A nanobody against an acyltransferase

Target acyltransferase: MDHEAHGIKPDETRQLGEIGKAIIGKNAWVGNNVTILKNSEIGDNSIVATGSVVTGKFPANFIIGGIPANFIEEV

Starting nanobody, numbered sequentially along the chain: QVQLQESGGGLVQAGGSLRLSCAASGSVTDDYRTTWYRQAPGKQREWVATMQDDGRQPYASSVEGRFTLSRDNAKNTVYLQMNSLKPEDTAVYYCNLVDTTGEYWGQGTQVTVSS

Co-folded model of the target and the binder:
Amino acid sequence: MDHEAHGIKPDETRQLGEIGKAIIGKNAWVGNNVTILKNSEIGDNSIVATGSVVTGKFPANFIIGGIPANFIEEV
Amino acid sequence: QVQLQESGGGLVQAGGSLRLSCAASGSVTDDYRTTWYRQAPGKQREWVATMQDDGRQPYASSVEGRFTLSRDNAKNTVYLQMNSLKPEDTAVYYCNLVDTTGEYWGQGTQVTVSS
């Protein structure tokens, strides 16, 4: 049950329809057409590649991407 | 459907070692990642390490060099070898699996490191 969630402010929670909240860290960059599923977390300074579907809690300072998003590289 | 079972937790003295297991049963797809999280009392759950299908094994800086992931594909099991344990490693350790069908969690296993 996905929803595209681009432009979420850092340190804010957001509820996307029926899917709970997600947390996006400070200075994180979220590409276009990213869907962030409930209870996901993207750490500070991390980068989410365009088109990704994020589920799970990701730490700071990583590039993540894909469907479902996985670790790609440290920033 | 995937079911996860953690095991291997227990009480150990500082400097000791434990090996946690996360065994997956059911219909696990080929493109999955297995992640260990931990949660100490009164703290938020934190990421520890991830075993990705492509061979990448990122670790949290607090455990890098001390914890090592490995996988036994015949048993659909991911292991977390925890060496040089410190009291601050005390937590419930949770196994998480994400594949193309969804996200799955185990019930957690308690690790207690005494000084």

All structures and outcomes described here were predicted by computation, and none was measured.

Round 1 made the binder substitutions R33->Y, Q52->D, P58->V and E103->Q. R33, in CDR1, had hydrogen-bonded to target N70 and the backbone of T55 and A69, and rested against F58. Q52 had touched target N70 and F71, P58 had lain against F62 and F71, and E103 had hydrogen-bonded to T55. For predicted binding, the set was very harmful. No reliable pose emerged, but tyrosine probably could not reproduce arginine's hydrogen bonds.

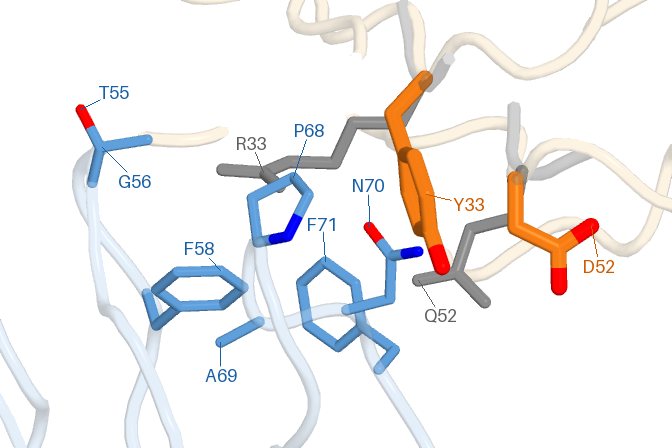
R33->Y and Q52->D overlaid on the parent pose near target T55, N70 and F71, with old side chains gray, new ones orange and target residues blue. Here and below, any dashes link polar atoms that lie close in one sampled model; only those that persist from model to model count as bonds in the text.

Round 2 tried R56->I, P58->E, D99->E and E103->H. In CDR2, R56 had hydrogen-bonded to the backbone of target I72, while D99 in CDR3 had grazed P68. With these in place, the modelled target was engaged far worse than by the parent sequence. The binder could not be placed confidently; a carboxylate facing the target's phenylalanines may have been costly.

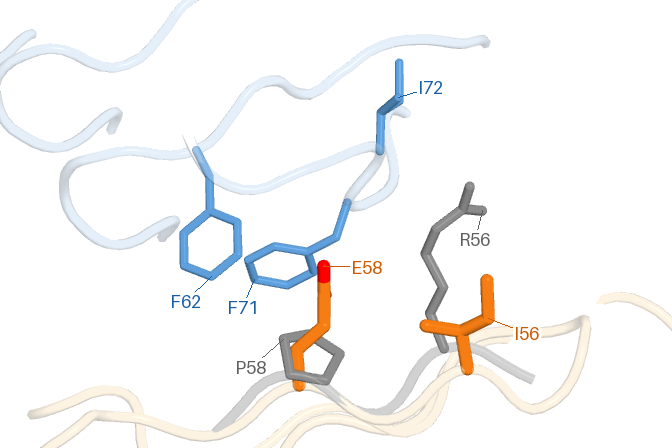
P58->E and R56->I on the parent pose, with target F62, F71 and I72.

Round 3 combined R33->S, T50->Y, P58->L and E103->V. T50 had sat against target F71. The result was much weaker predicted binding, with no settled pose. Serine was probably too short to replace arginine, and tyrosine perhaps too large for the threonine's space.

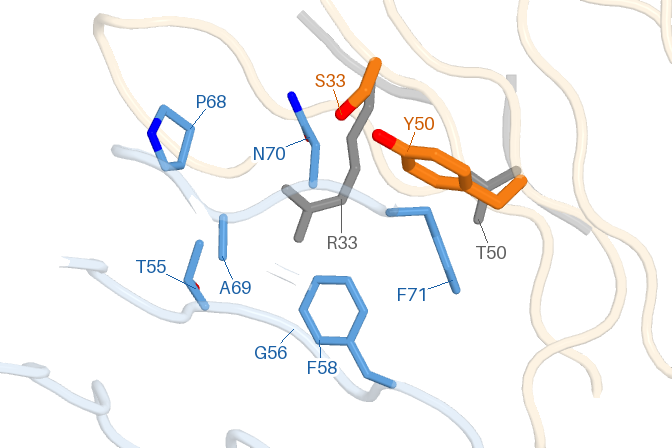
R33->S and T50->Y on the parent pose, with target T55, F58 and F71.

Round 4 introduced Q52->P, P58->L, V98->L and D99->S. Q52 had hydrogen-bonded to the backbone of target F71, and V98 had nestled against T55 and P68. The combination was harmful to computed binding. New contacts were uncertain, though proline has no side-chain amide to take over the glutamine's bond.

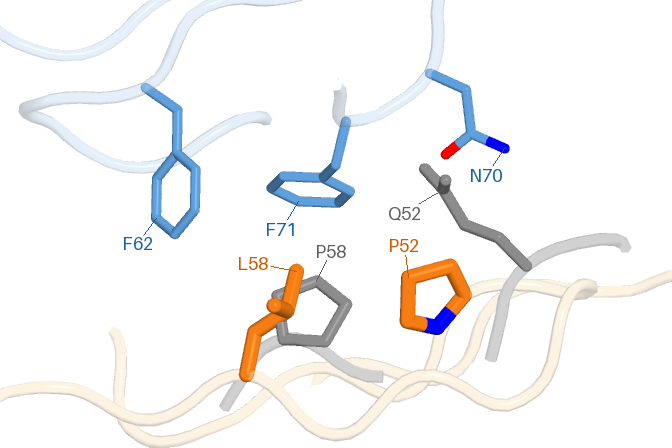
Q52->P and P58->L beside target F62, N70 and F71.

Round 5 paired T50->L with V98->P, replacing side chains that had met target F71 and the T55 and P68 patch, respectively. The target was predicted to be engaged far worse than by the parent sequence, and the pose was unresolved. Both original residues are compact and beta-branched, a shape that may have mattered.

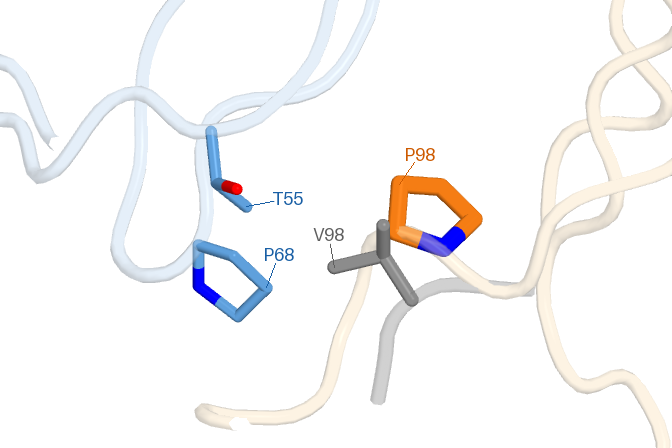
V98->P on the parent pose, with target T55 and P68.

Round 6 made R33->F, Q52->F, R56->Q and P58->I, at positions whose contacts included target A69 through I72. These produced much weaker modelled binding and no dependable pose. Phenylalanine side chains cannot donate hydrogen bonds, so target backbone groups were probably left without partners.

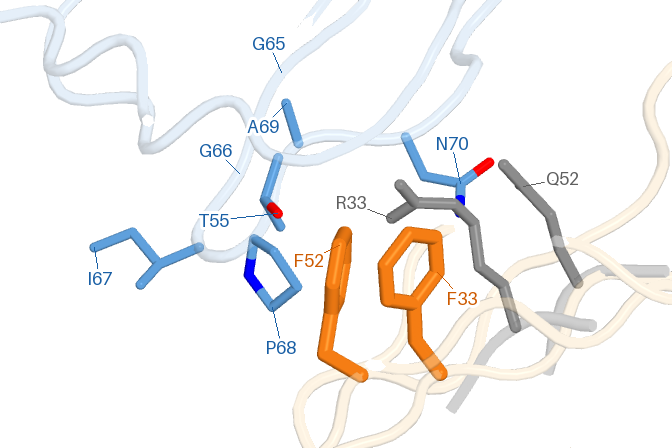
R33->F and Q52->F near target T55, P68, A69 and N70.

Round 7 tested R33->Y and E103->D, at positions that had both hydrogen-bonded to target T55. For predicted binding, the pair was severely harmful. No trustworthy geometry resulted. Loss of the arginine was again the likelier cause, although the shorter acid could have contributed.

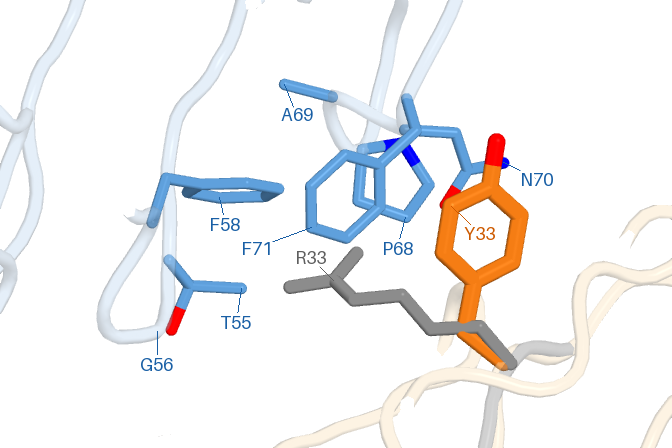
R33->Y on the parent pose, with target T55, F58, A69 and N70.

Round 8 brought R33->Y, Q52->Y, P58->Y and D99->L to positions whose partners included target F58, F62, P68 and F71. Computed engagement was far poorer than with the parent sequence, and the binder found no clear placement. Extra aromatic rings apparently did not make up for the original contacts, even on a surface rich in phenylalanine.

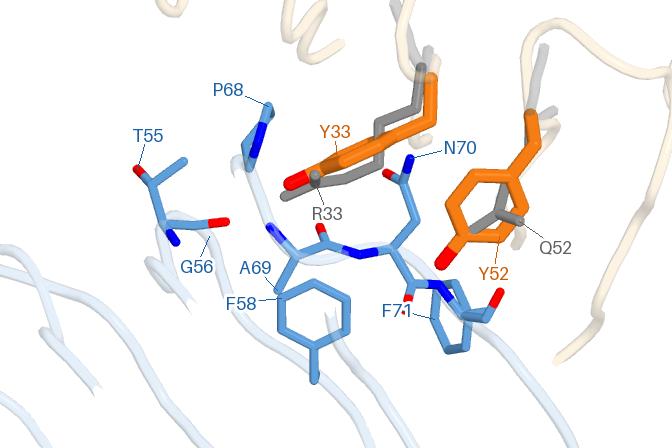
R33->Y and Q52->Y on the parent pose, with target F58, N70 and F71.

Round 9 joined Q52->F to D99->Y. The glutamine had lain along target N70 and F71, and the aspartate had only brushed P68. The pair produced weaker predicted binding. Its contacts could not be assigned, but losing the glutamine's backbone hydrogen bond was a plausible cost.

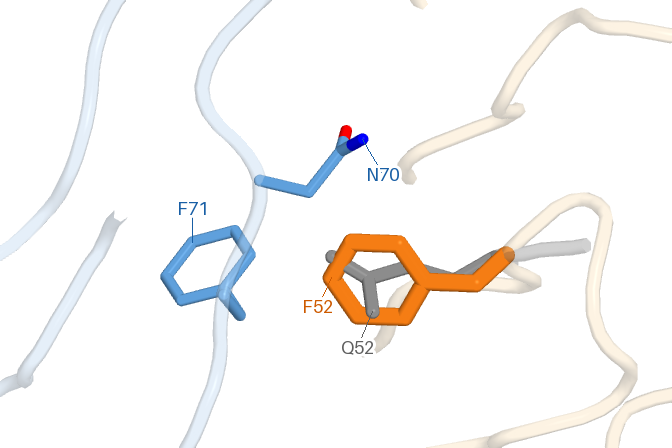
Q52->F beside target N70 and F71.

Round 10 applied Q52->E and R56->S to the residues bonded to the backbone of target F71 and I72. The change was harmful to modelled binding and left the pose in doubt. Glutamate keeps glutamine's shape but lacks its donor and adds a charge, which suggested that shape alone was insufficient.

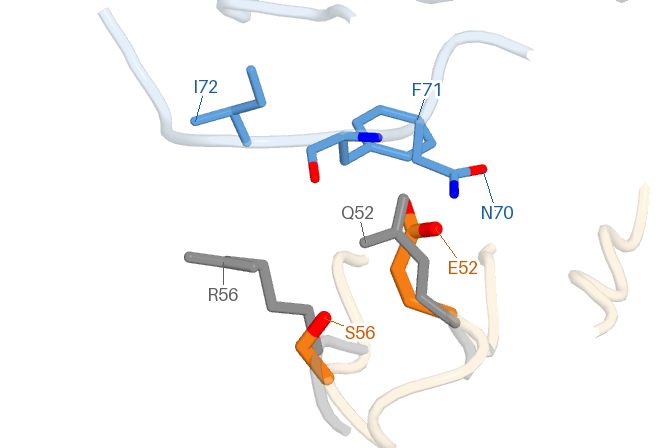
Q52->E and R56->S on the parent pose, with target N70, F71 and I72.

Round 11 comprised T29->S, Q52->E, R56->S and P58->Y. T29 had made no lasting contact, whereas P58 had met target F62 and F71. The target was expected to be held far less well than by the parent sequence, still the starting design. No firm pose was found, but comparison with round 10 pointed to the bulky tyrosine as an added burden.

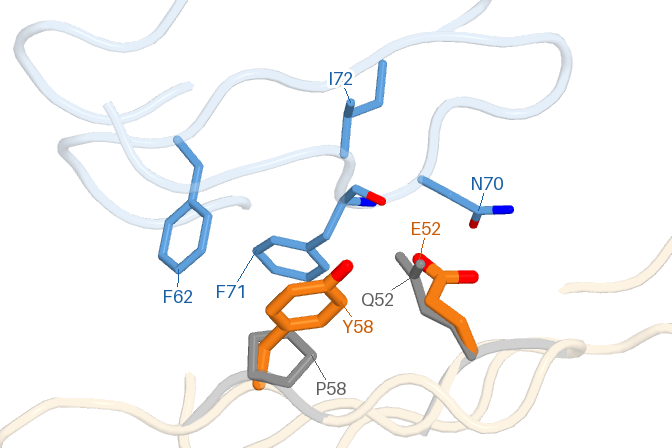
Q52->E and P58->Y on the parent pose, with target F62, N70 and F71.

Round 12 paired R56->P with T100->Y. R56 had leaned on target I72 and bonded to its backbone, while T100 had no steady partner. The result was tighter predicted binding, and both substitutions entered the parent sequence. In a shifted pose, P56 lay against target F71 and I72, and Y100 grazed P68. Binder W47 lost target F62, and Q52 lost N70. Proline's ring may have suited this nonpolar patch well enough to repay the lost hydrogen bond, though neither substitution was tested alone.

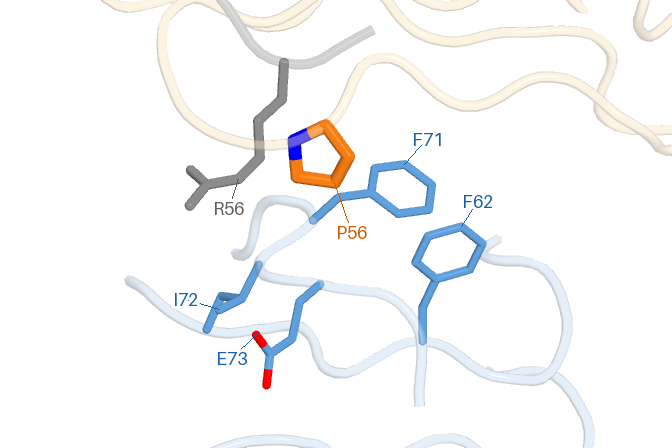
R56->P beside target F62, F71, I72 and E73.

Round 13 made T29->S and Q57->K, where neither residue had steadily touched the target. For computed binding, the pair was essentially inconsequential, and it was not kept. The new side chains also lacked stable contacts, which probably explained the indifference.

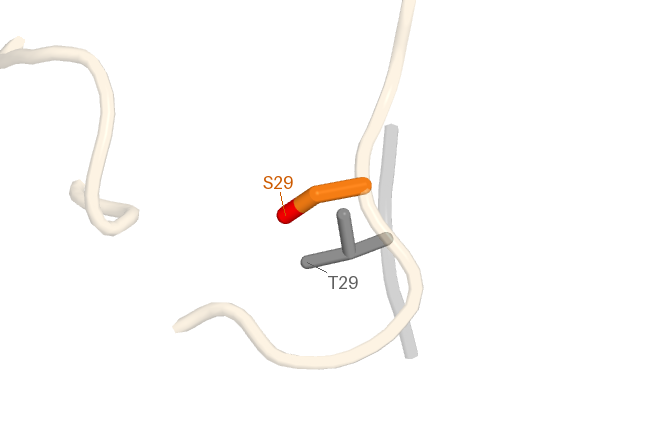
T29->S, with no target residue near enough to draw.

Round 14 tried D54->S, P58->R, V98->I and E103->Y. D54 had skimmed target F71, P58 had met F62 and F71, and V98 and E103 had both contacted T55. With these in place, predicted engagement fell far below that of the parent sequence. The pose was indeterminate; a charge beside the target's rings or crowding near its T55 could have been responsible.

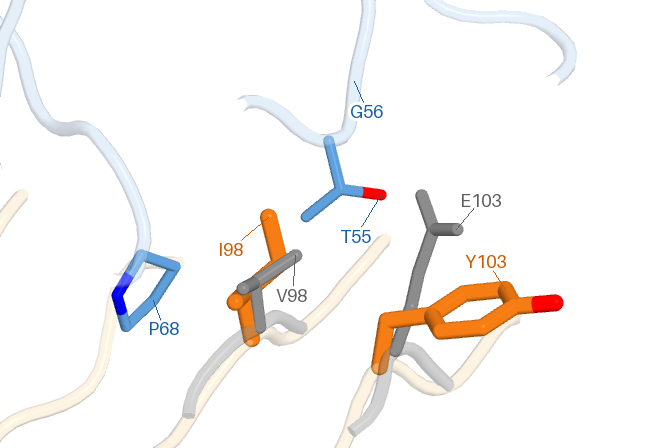
E103->Y and V98->I on the parent pose, with target T55, G56 and P68.

Round 15 introduced T50->N and Q52->I, both at contacts with target F71. They produced much weaker modelled binding, without a credible pose. Isoleucine could not supply glutamine's side-chain hydrogen bond, and asparagine may have been a poorer neighbour for the ring than methyl-bearing threonine.

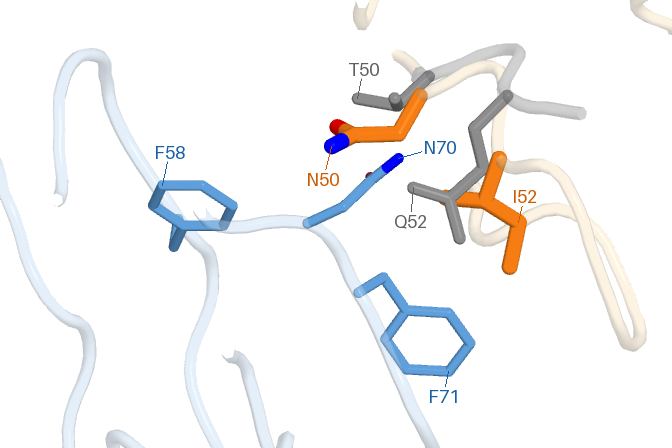
Q52->I and T50->N near target F58, N70 and F71.

Round 16 combined T29->S, D53->P, D99->Q and G102->E. Of the old residues only D99 had reached the target, lightly, at P68. For predicted binding, the set was highly beneficial, and all four joined the parent sequence. P53 brushed target N70, while the others made no steady contact. The pose shifted: binder W47 regained target F62, Q52 regained N70, T101 came against L37, and E103 lost its hydrogen bond to T55. The substituted residues' own contacts did not explain the gain, which may have come from reshaped loops.

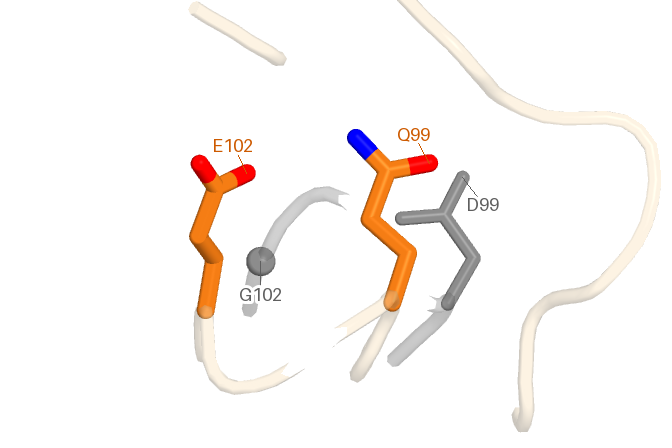
D99->Q and G102->E, with no target residue near enough to draw.

Round 17 tested P56->I and V98->Y. P56 had rested on target F71 and I72, and V98 on T55 and P68. The modelled target was engaged far worse than by the parent sequence. I56 kept the proline's partners, but Y98 met target T55 and G56, leaving P68. Binder E103 gained a salt bridge to target K57, Y37 stopped packing against that lysine, and binder E64 approached the like-charged target E74. The larger ring may have unsettled the fit, although loss of proline's rigidity could also have counted.

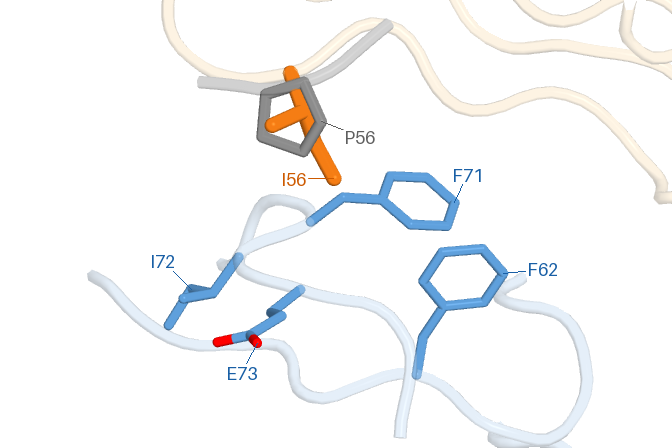
P56->I beside target F62, F71, I72 and E73.

Round 18 made R33->E, P53->N, P58->S and V98->R. R33 had held its hydrogen bonds, P53 had grazed target N70, P58 had met F62 and F71, and V98 had met T55 and P68. The outcome was much weaker predicted binding, with no reliable pose. Glutamate was probably a poor partner for backbone carbonyls, and the polar replacements at 58 and 98 may have cost nonpolar packing.

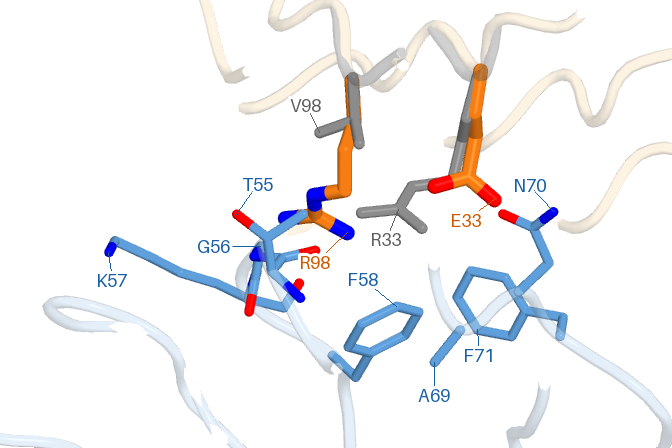
R33->E and V98->R on the parent pose, with target T55, F58, A69 and N70.

The best design was that of round 16, carrying T29->S, D53->P, R56->P, D99->Q, T100->Y and G102->E. It was predicted to bind far better than the start, with moderate confidence in its interface.

Final sequence: QVQLQESGGGLVQAGGSLRLSCAASGSVSDDYRTTWYRQAPGKQREWVATMQPDGPQPYASSVEGRFTLSRDNAKNTVYLQMNSLKPEDTAVYYCNLVQYTEEYWGQGTQVTVSS

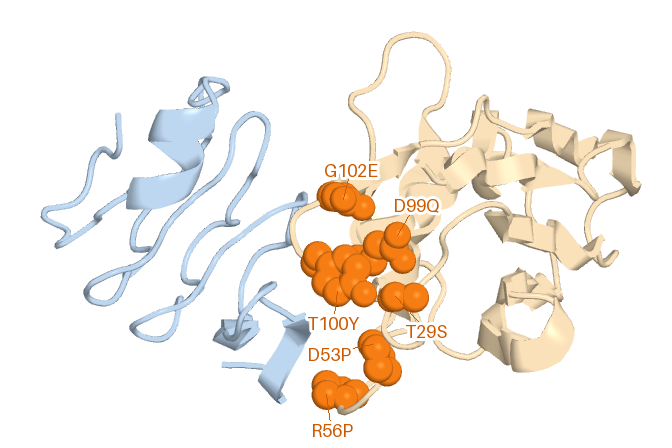
The final complex, with the target pale blue, the binder pale orange and side chains that differ from the start as orange spheres.

The predictions favored a binder that offered hydrogen bonds to the target's backbone and compact side chains to its nonpolar patches. They preferred arginine at binder position 33, reaching target T55, A69 and N70, and glutamine at 52, bonded to the F71 backbone. Binder T50, P56 and P58, with framework W47, covered the surface around target F62, F71 and I72, while V98 fitted T55 and P68 and T101 met L37. Framework Y37 and R45, never varied, contacted target K57, and R45 formed a salt bridge with target E41 despite lying near that lysine's like charge.

The predictions disfavored every variant that replaced R33, T50, Q52, P58 or V98, whether with aromatic, charged or closely similar residues, although substitutions always came in groups and individual blame remained an inference. The hydrogen bonds from binder positions 56 and 103 appeared dispensable. Predicted gains came from keeping the central contacts and changing the loop positions around them.